The target is a TetR family transcriptional regulator.

Target sequence: MLATDPGASIASIAAEAGVDRRTVYRRFASRDELLAAIYEARLTAIEAAIEDARLREAPVAVALHRYVENIITVNRTWPVDLTRMLTDDAVRRRRDTSVQEVDRFLRRATDEGLLRHDQPEGWASALLPQLMHLVSRRLPELSPGQAADVVVDTLLRGLGVS

Starting minibinder sequence: GSSREFREAVLAMVADLFSFFLDIREEIKEAGSPPAAEVVLRFIKEFRAEVIEELREESPEDPEFIQEIEDQFSAMQEEAEELVEEVASQ

In silico complex, binder last:
């Protein structure tokens, strides 16, 4: 019922019951509000993790490893990705700003020779989040530093023998 | 007093939130995350205050109903406080 048009459904319930619309609206929104509170705290943690990595100031190899280690820590601290809760334009812009900052960093790492140029456009930007998610979930026995070692090694050297 | 339909809608809302909180609680216990537990506790306390303030404005003549809702939130808050303590001890 709520999945098709929750706003219209809430208005109909309030009108039929003779109840204050604000109270009924909170009934249907309370789950979303709780999830939003968790998501906003996670987003703040991501922003702090990016700031700590010094993506613009540190040498690219150091910044990459710090960023990965910090994000793995965030992934393990906060519940699963709740991106469907991005209904607030300001929150969405904050997330997009962080994504853009990391994308610029990965381009710098490529330009400076840490990452190879002979990859499809945007491949590192697509691959890195998946590796961090995988390690966070599948290798819980590794410390964040050890997990970051695995992710960075995979990204920089691959799995093949050279 | 407040109408039967209004009281039933508010009670259903609190029960739905409580049920959902219990699901989130299990995820937070599994993660062992003190920060996530603290966010949930803060949310419950703030939401409780908002709902009770609204009920006092809309149904001042029904203090027994308001107390019933307050008791439900108190039980939920106690569970959230216990969650914070449990994950802090892990």
């Amino acid at each position: 019922m709520l999945a098709t048009d929750p706003g219209a459904s809430i208005a109909s319930i309030a009108a039929e019951a003779g109840v204050d619309r604000r109270t009924v609206y909170r009934r249907f929104a309370s789950r979303d509000e709780l999830l939003a509170a968790i998501y906003e705290a996670r987003l703040t943690a991501i922003e702090a993790a990016i700031e700590d990595a010094r993506l613009r100031e540190a040498p690219v190899a150091v910044a990459l490893h710090r960023y990965v280690e910090n994000i793995i820590t965030v992934n393990r601290t906060w519940p699963v990705d709740l991106t469907r809760m991005l209904t607030d334009d300001a929150v969405r812009r904050r997330r997009d700003t962080s994504v853009q900052e990391v994308d610029r960093f990965l381009r710098r790492a490529t330009d400076e020779g840490l990452l190879r140029h002979d990859q499809p456009e945007g491949w590192a930007s697509a691959l890195l989040p998946q590796l961090m998610h995988l390690v966070s979930r599948r290798l819980p026995e590794l410390s964040p530093g050890q997990a970051a070692d695995v992710v960075v090694d995979t990204l920089l050297r691959g799995l093949g023998v050279s | 007093g407040s109408s039967r339909e209004f009281r039933e809608a508010v009670l259903a809302m609190v029960a739905d939130l409580f049920s959902f909180f219990l699901d989130i609680r299990e995820e937070i216990k599994e993660a062992g995350s003190p920060p996530a537990a603290e966010v949930v506790l803060r949310f419950i306390k703030e939401f409780r205050a908002e709902v009770i303030e609204e009920l006092r404005e809309e149904s001042p003549e029904d203090p027994e109903f308001i107390q019933e809702i307050e008791d439900q939130f108190s039980a939920m808050q106690e569970e959230a406080e216990e969650l914070v303590e449990e994950v802090a001890s892990q």

All structures and binding effects described here are predicted by computation, and none has been measured.

## Design 1: Glu5Trp and Ser33His

In the starting binder, Glu5 on helix 1 rests against the target's Ala17, and the loop residue Ser33 hydrogen-bonds to the target's backbone at Thr77. Swapping in Trp and His is thought to leave the binder less able to bind. The variant cannot be placed reliably, so its contacts are unknown. His may miss a bond suited to serine's short hydroxyl, but the bulky Trp could also be responsible.

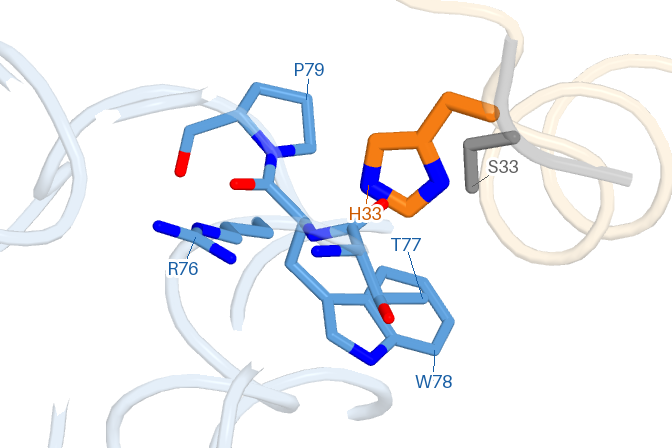
Ser33His overlaid on the earlier pose near target Thr77 and Trp78, with the old side chain gray, the new one orange and target residues blue. In every panel, a dashed line is a polar contact in that particular model; the text follows the consensus of the predictions, so the two can differ.

## Design 2: Met13Ala, Phe20Tyr and Val40Ala

The binder's Met13 lies against target Arg27, its Phe20 against target Arg31, Leu34 and Leu35, and its Val40, on helix 2, against target Ile38. The prediction for these swaps is a loss in affinity. No dependable model of the complex emerges. Both alanines remove nonpolar surface, and Tyr brings a hydroxyl to a position flanked by leucines, so any of the changes might weaken packing.

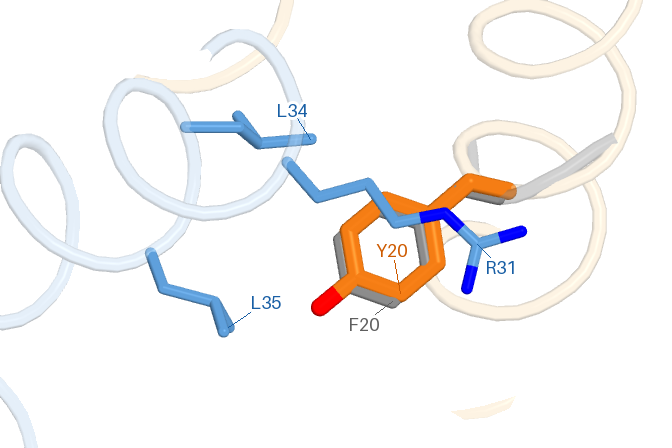
Phe20Tyr overlaid on the earlier pose, with target Arg31, Leu34 and Leu35.

## Design 3: Ile24Met and Val39Thr

Binder Ile24 meets the target's Leu34 and Ile38, while binder Val39 nestles among its Ala37, Ile38 and Trp78. The complex bearing both swaps is predicted to be looser than the starting one, which remains the best design so far. The new geometry is uncertain. Thr has valine's shape but may pay for burying a hydroxyl, and flexible Met may fit less snugly than Ile.

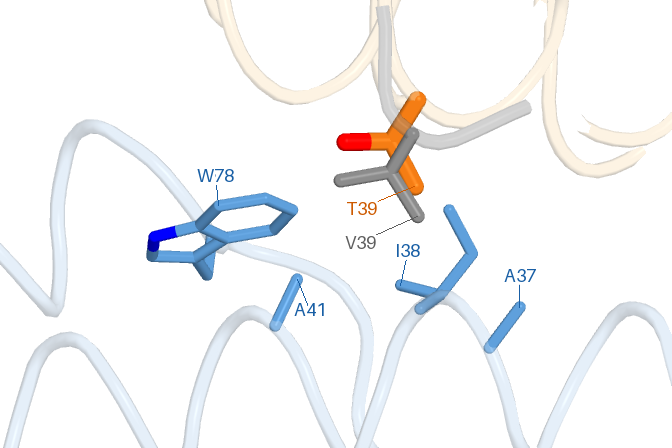
Val39Thr among target Ala37, Ile38, Ala41 and Trp78.

## Design 4: Ala36Met and Glu50Asp

On the binder's helix 2, Ala36 touches target Trp78 and Glu50 forms a salt bridge with target Arg26. Grafting these swaps onto the starting design greatly improves its predicted grip, and both are carried forward.

Met36 reaches the target's Ile38 and Val80 as well as Trp78, while Asp50 keeps the salt bridge. The binder moves, and its Phe6 leaves target Thr23. Met probably fills a hydrophobic space that alanine is too short to occupy, although neither swap is tested alone.

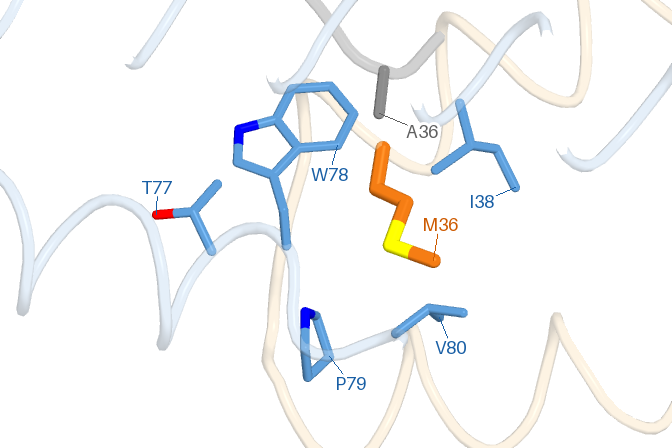
Ala36Met beside target Ile38, Trp78 and Val80.

## Design 5: Phe6Lys, Ile24Glu and Glu54Asp

In the best design so far, Phe6 contacts target Val19, Ile24 only grazes target Ile38, and Glu54 pairs with target Arg27. The triple variant is expected to be far less able to bind. In a shifted complex, Lys6 has no lasting partner, Glu24 brushes target Leu35, and Asp54 pairs with target Arg26. Losing an aromatic contact and putting a charge beside leucine plausibly outweigh new packing of the binder's Met13 and Phe47 against that arginine.

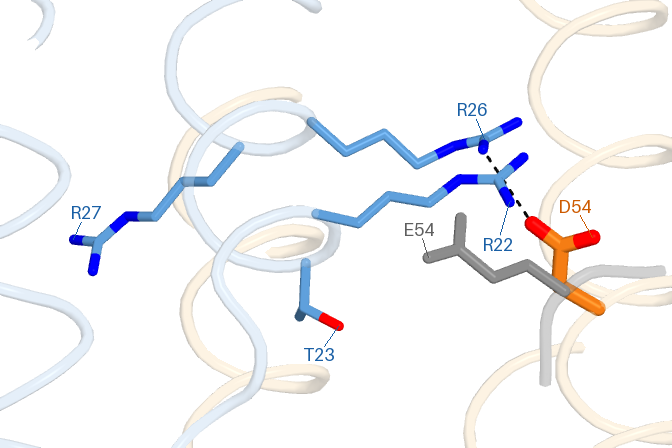
Glu54Asp near target Arg22, Arg26 and Arg27.

## Design 6: Glu5Lys, Phe20Asn and Leu55Phe

Binder Phe20 sits against target Arg31, Leu34 and Leu35. The other sites are marginal, with Glu5 skimming target Ile13 and Ala17, and Leu55 target Arg27. The computed result is a large loss in affinity. Asn20 retains only Arg31, and binder Asp16 loses its salt bridge to that residue. Lys5 stays peripheral, while Phe55 finds target Arg21. A small amide is probably a poor cover for the leucines, even though binder Ile24 now meets them.

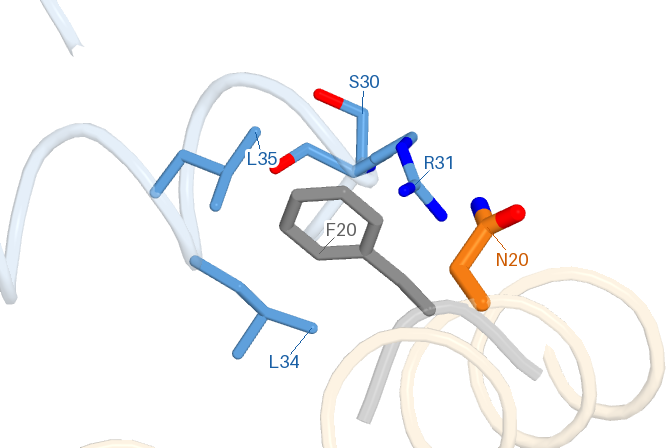
Phe20Asn facing target Arg31, Leu34 and Leu35.

## Design 7: Glu5Asp, Met13Leu and Ala31Leu

Along the binder's helix 1, Glu5 lightly touches target Ile13 and Ala17, Met13 leans on target Arg27, and Ala31 meets target Pro79. The complex with these swaps is modelled as much looser than that of the best design so far. Its arrangement is unresolved, so contacts cannot explain the loss. Branched Leu may fit poorly where slender Met or small Ala sits.

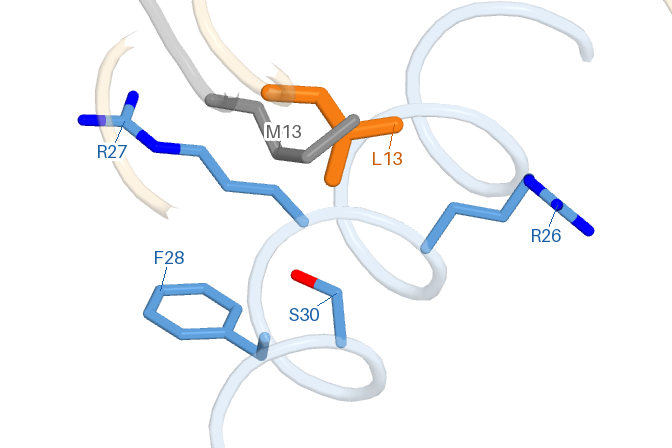
Met13Leu near target Arg26, Arg27 and Phe28.

## Design 8: Ala12Glu and Glu54Asp

Binder Ala12 has no regular partner, and binder Glu54 forms a salt bridge with target Arg27. Adding these swaps leaves the predicted grip about unchanged, and they are not kept. Glu12 now pairs with Arg27, and Asp54 with the target's Arg22 and Arg26. Further packing appears elsewhere, but binder Asp16 loses its bridge to target Arg31. The changes may cancel, and exposed ion pairs often yield little because water already solvates their charges well.

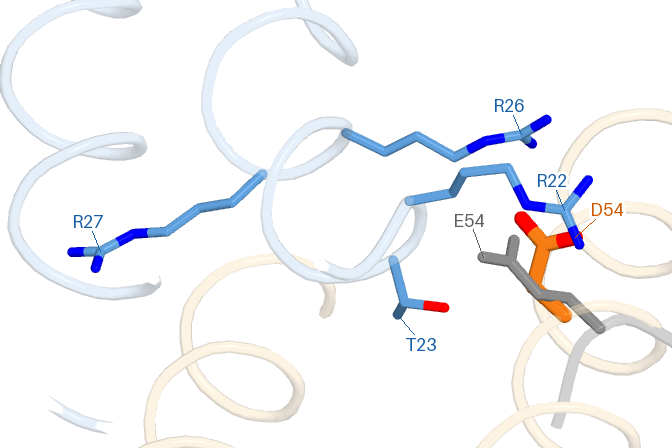
Glu54Asp with target Arg22, Thr23, Arg26 and Arg27.

## Design 9: Phe6Tyr and Phe43Tyr

Each swap adds a hydroxyl to a binder ring: Phe6, which contacts target Val19, and Phe43, which lies over target Glu33 and Leu34. The variant is predicted to be much less able to bind.

Tyr43 keeps its packing and hydrogen-bonds to the target's Glu33 and Ser30 backbone. However, the binder shifts, Tyr6 only skims target Arg22 and Thr23, and the bridge from Asp16 to target Arg31 breaks. The new hydrogen bonds may not repay the cost of shedding water and rearranging the interface.

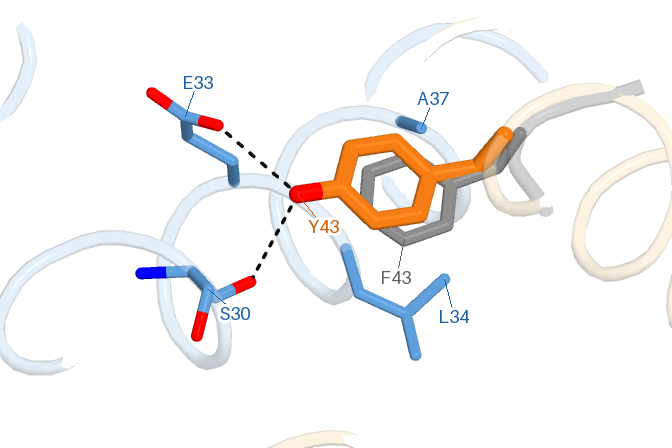
Phe43Tyr beside target Ser30, Glu33 and Leu34.

## Design 10: Phe20Leu, Ile24Thr and Glu27Leu

Binder Phe20 covers target Arg31, Leu34 and Leu35, whereas Ile24 and Glu27 just reach the target's Ile38 and Val80, respectively. The prediction is no real difference in affinity, and the best design so far stands. Leu20 keeps the ring's partners, and Thr24 and Leu27 remain at the fringe. This suggests that position 20 needs well-fitted nonpolar bulk more than aromaticity.

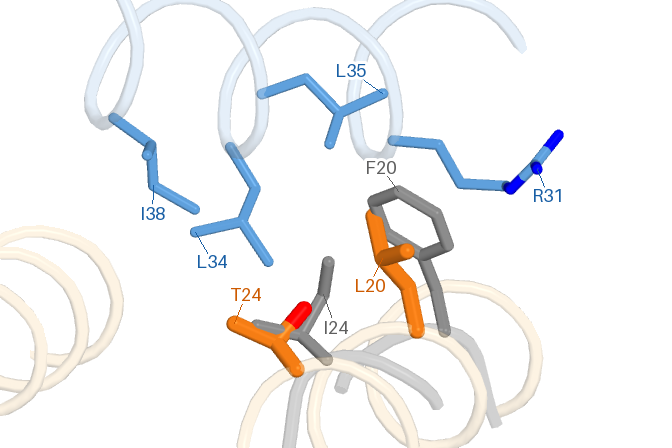
Phe20Leu and Ile24Thr with target Arg31, Leu34, Leu35 and Ile38.

## Design 11: Phe20Leu, Glu27Asp and Phe43Ile

The swap of binder Phe20, against target Arg31, Leu34 and Leu35, now accompanies changes at Glu27, near target Val80, and Phe43, on target Glu33 and Leu34. The resulting complex is computed to be far looser. Leu20 again holds its contacts and Asp27 grazes target Pro79, while Ile43 keeps Leu34 but trades Glu33 for target Ala37. Since design 10 tolerates Leu20 and the loss of Glu27, the missing ring at 43 is the likeliest cause.

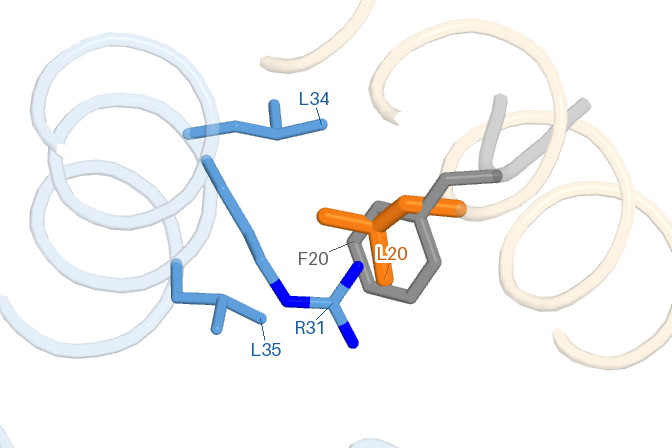
Phe20Leu against target Arg31, Leu34 and Leu35.

## Design 12: Phe6Tyr, Ala12Glu and Leu17Phe

On the binder's helix 1, Phe6 meets target Val19, Ala12 lacks a stable contact, and Leu17 touches target Ser30. Grafting these swaps onto the best design so far improves its modelled grip, and all three are carried forward.

The binder resettles with Tyr6 on target Val24, Glu12 paired with target Arg21, and Phe17 spanning target Ser30 and Leu34. Its Ala9 also gains Arg21, although Asp16 loses the bridge to target Arg31 and Val40 leaves target Ile38. Tyr6 and Glu12 each appear earlier without a gain, which points to the broader reach of Phe17, but the swaps may work only together.

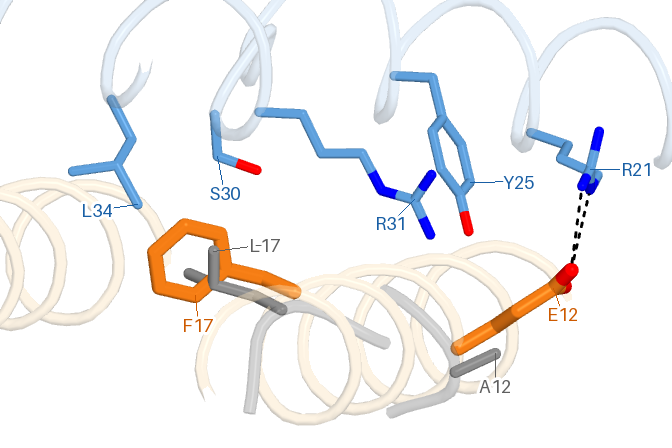
Leu17Phe and Ala12Glu with target Arg21, Ser30 and Leu34.

## Design 13: Ala9Phe, Phe17Asn and Glu54Gln

Binder Ala9 now fits against target Arg21 and Val24, and Phe17 against target Ser30 and Leu34. Binder Glu54 pairs with target Arg27 and touches Phe28 beside it. These swaps are thought to leave the binder far less able to bind. No trustworthy placement is found. Crowding at position 9, lost nonpolar surface at 17 and lost charge at 54 are all plausible causes.

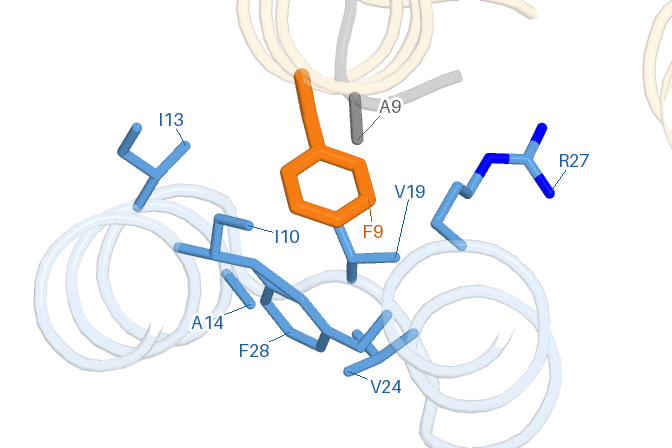
Ala9Phe near target Ile13, Val19, Val24 and Phe28.

## Design 14: Glu12Gln and Phe20Met

Binder Glu12 forms a salt bridge with target Arg21, and binder Phe20 still covers target Arg31, Leu34 and Leu35. The expected effect is a large loss in affinity. Gln12 holds no steady partner and Met20 lets go of Leu35. As the binder shifts, its Met13 loses a backbone hydrogen bond to target Tyr25. Removing the charge and thinning the packing may together unseat helix 1.

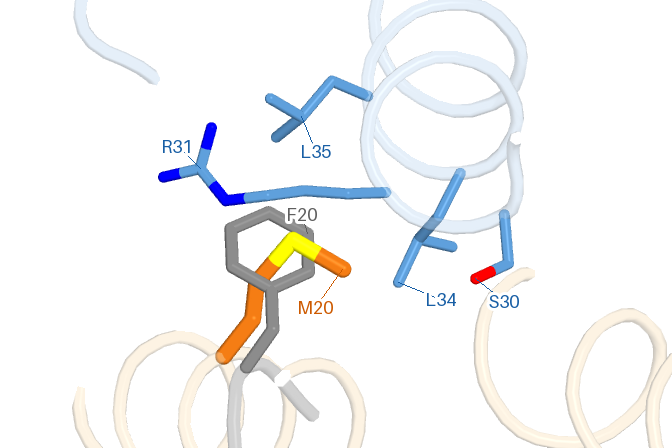
Phe20Met with target Arg31, Leu34 and Leu35.

## Design 15: Asp16Ser, Val39Ala and Phe43Leu

Binder Asp16 hydrogen-bonds to target Tyr25. On helix 2, Val39 contacts target Ala37, Ile38 and Trp78, and Phe43 contacts target Ser30, Glu33 and Leu34. The complex bearing these swaps is predicted to be much looser, and its structure is unclear. Every replacement is smaller, so gaps probably open. The result fits the earlier losses accompanying changes to Phe43, without isolating that position.

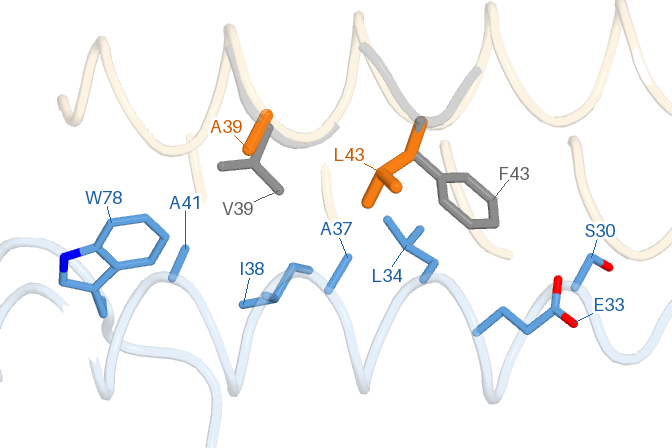
Phe43Leu and Val39Ala overlaid on the earlier pose, near target Glu33, Leu34, Ile38 and Trp78.

## Design 16: Phe20Met and Ser33Trp

Binder Phe20 rests on target Arg31, Leu34 and Leu35, while Ser33 tucks against target Thr77 and bonds to its backbone. Introducing Met and Trp sharply loosens the predicted grip. The new contacts cannot be assigned. Trp may be too large for the loop's close approach, as His may be in design 1, but Met20 also features in the loss in design 14.

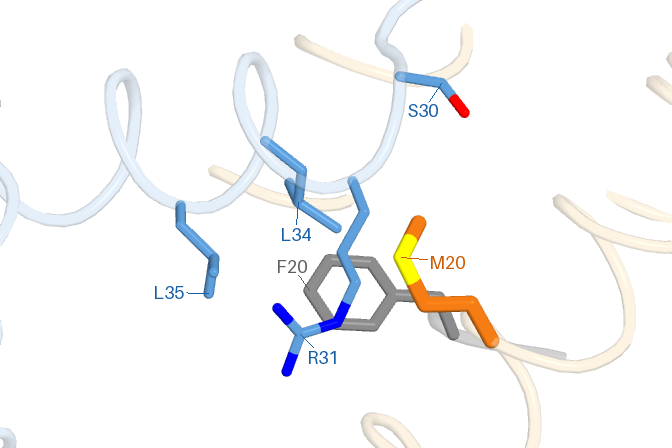
Phe20Met near target Ser30, Arg31, Leu34 and Leu35.

## Design 17: Tyr6Pro and Phe17Ala

The binder's Tyr6 lies on target Val24, and its Phe17 on target Ser30 and Leu34. This variant is expected to be far less able to bind. Modelling settles on no clear complex. Both rings are gone, and proline, which lacks a backbone NH, may also distort the beginning of helix 1.

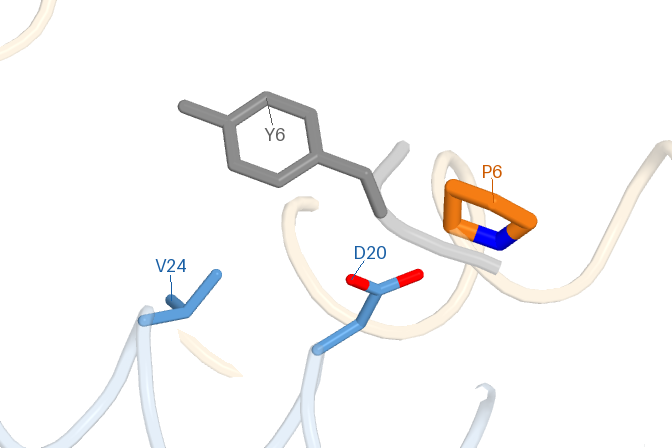
Tyr6Pro overlaid on the earlier pose, beside target Asp20 and Val24.

## Design 18: Glu5Asn, Met13Asn and Glu54Leu

Binder Glu5 touches target Ala17 and the like-charged Asp20. Binder Met13 sits among target Val24, Tyr25 and Phe28, and binder Glu54 engages target Arg27 and Phe28. The prediction is a loss in affinity. In a shifted complex, Asn13 meets target Arg27, while Asn5 and Leu54 merely brush target Ile13 and Thr23, respectively. The binder's Ala9 and Val10 both leave target Val24. Lost packing and the missing salt bridge probably outweigh any relief from charge repulsion.

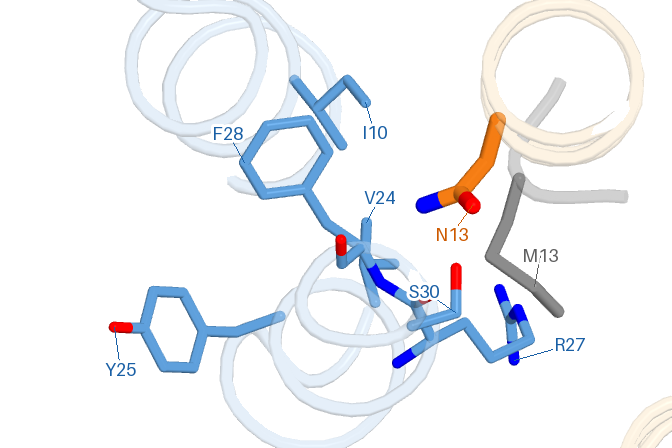
Met13Asn among target Val24, Tyr25, Arg27 and Phe28.

## What the predictions favor

Design 12 is the best overall and is predicted to bind far better than the start. It carries Phe6Tyr, Ala12Glu, Leu17Phe, Ala36Met and Glu50Asp, and its interface is modelled with confidence.

Final sequence: GSSREYREAVLEMVADFFSFFLDIREEIKEAGSPPMAEVVLRFIKEFRADVIEELREESPEDPEFIQEIEDQFSAMQEEAEELVEEVASQ

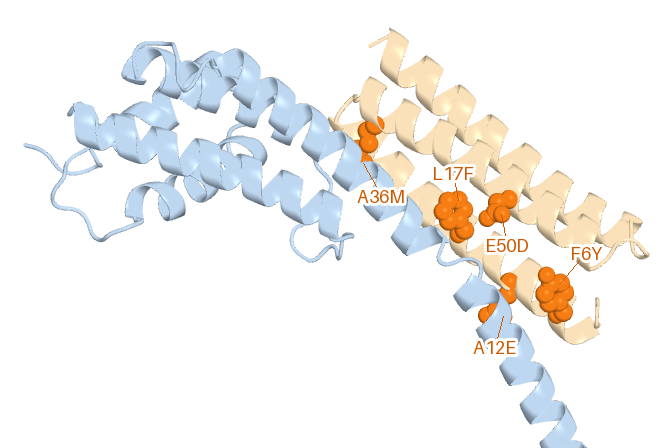
The final complex, with the target pale blue, the binder pale orange and side chains that differ from the start as orange spheres.

The predictions favor nonpolar cover for the target's Leu34, Leu35, Ile38 and Trp78. The binder supplies it with Phe at 17 and 43, Phe or possibly Leu at 20, a long Met at 36 and Val at 39. Its Tyr6, Ala9, Val10 and Met13 extend the packing around target Val24, while small Ser33 bonds to the target's backbone at Thr77.

Acidic side chains suit the target's arginines, with binder Glu12 facing Arg21 and binder Asp50 and Glu54 facing Arg27, although extra salt bridges or hydrogen bonds do not guarantee a predicted gain. Because the swaps always come in groups, preferences at single positions remain inferences. Within that limit, the predictions argue against replacing the binder's Phe43, adding bulk at 9 or 33, and putting small or polar residues at 13, 17, 20 or 39.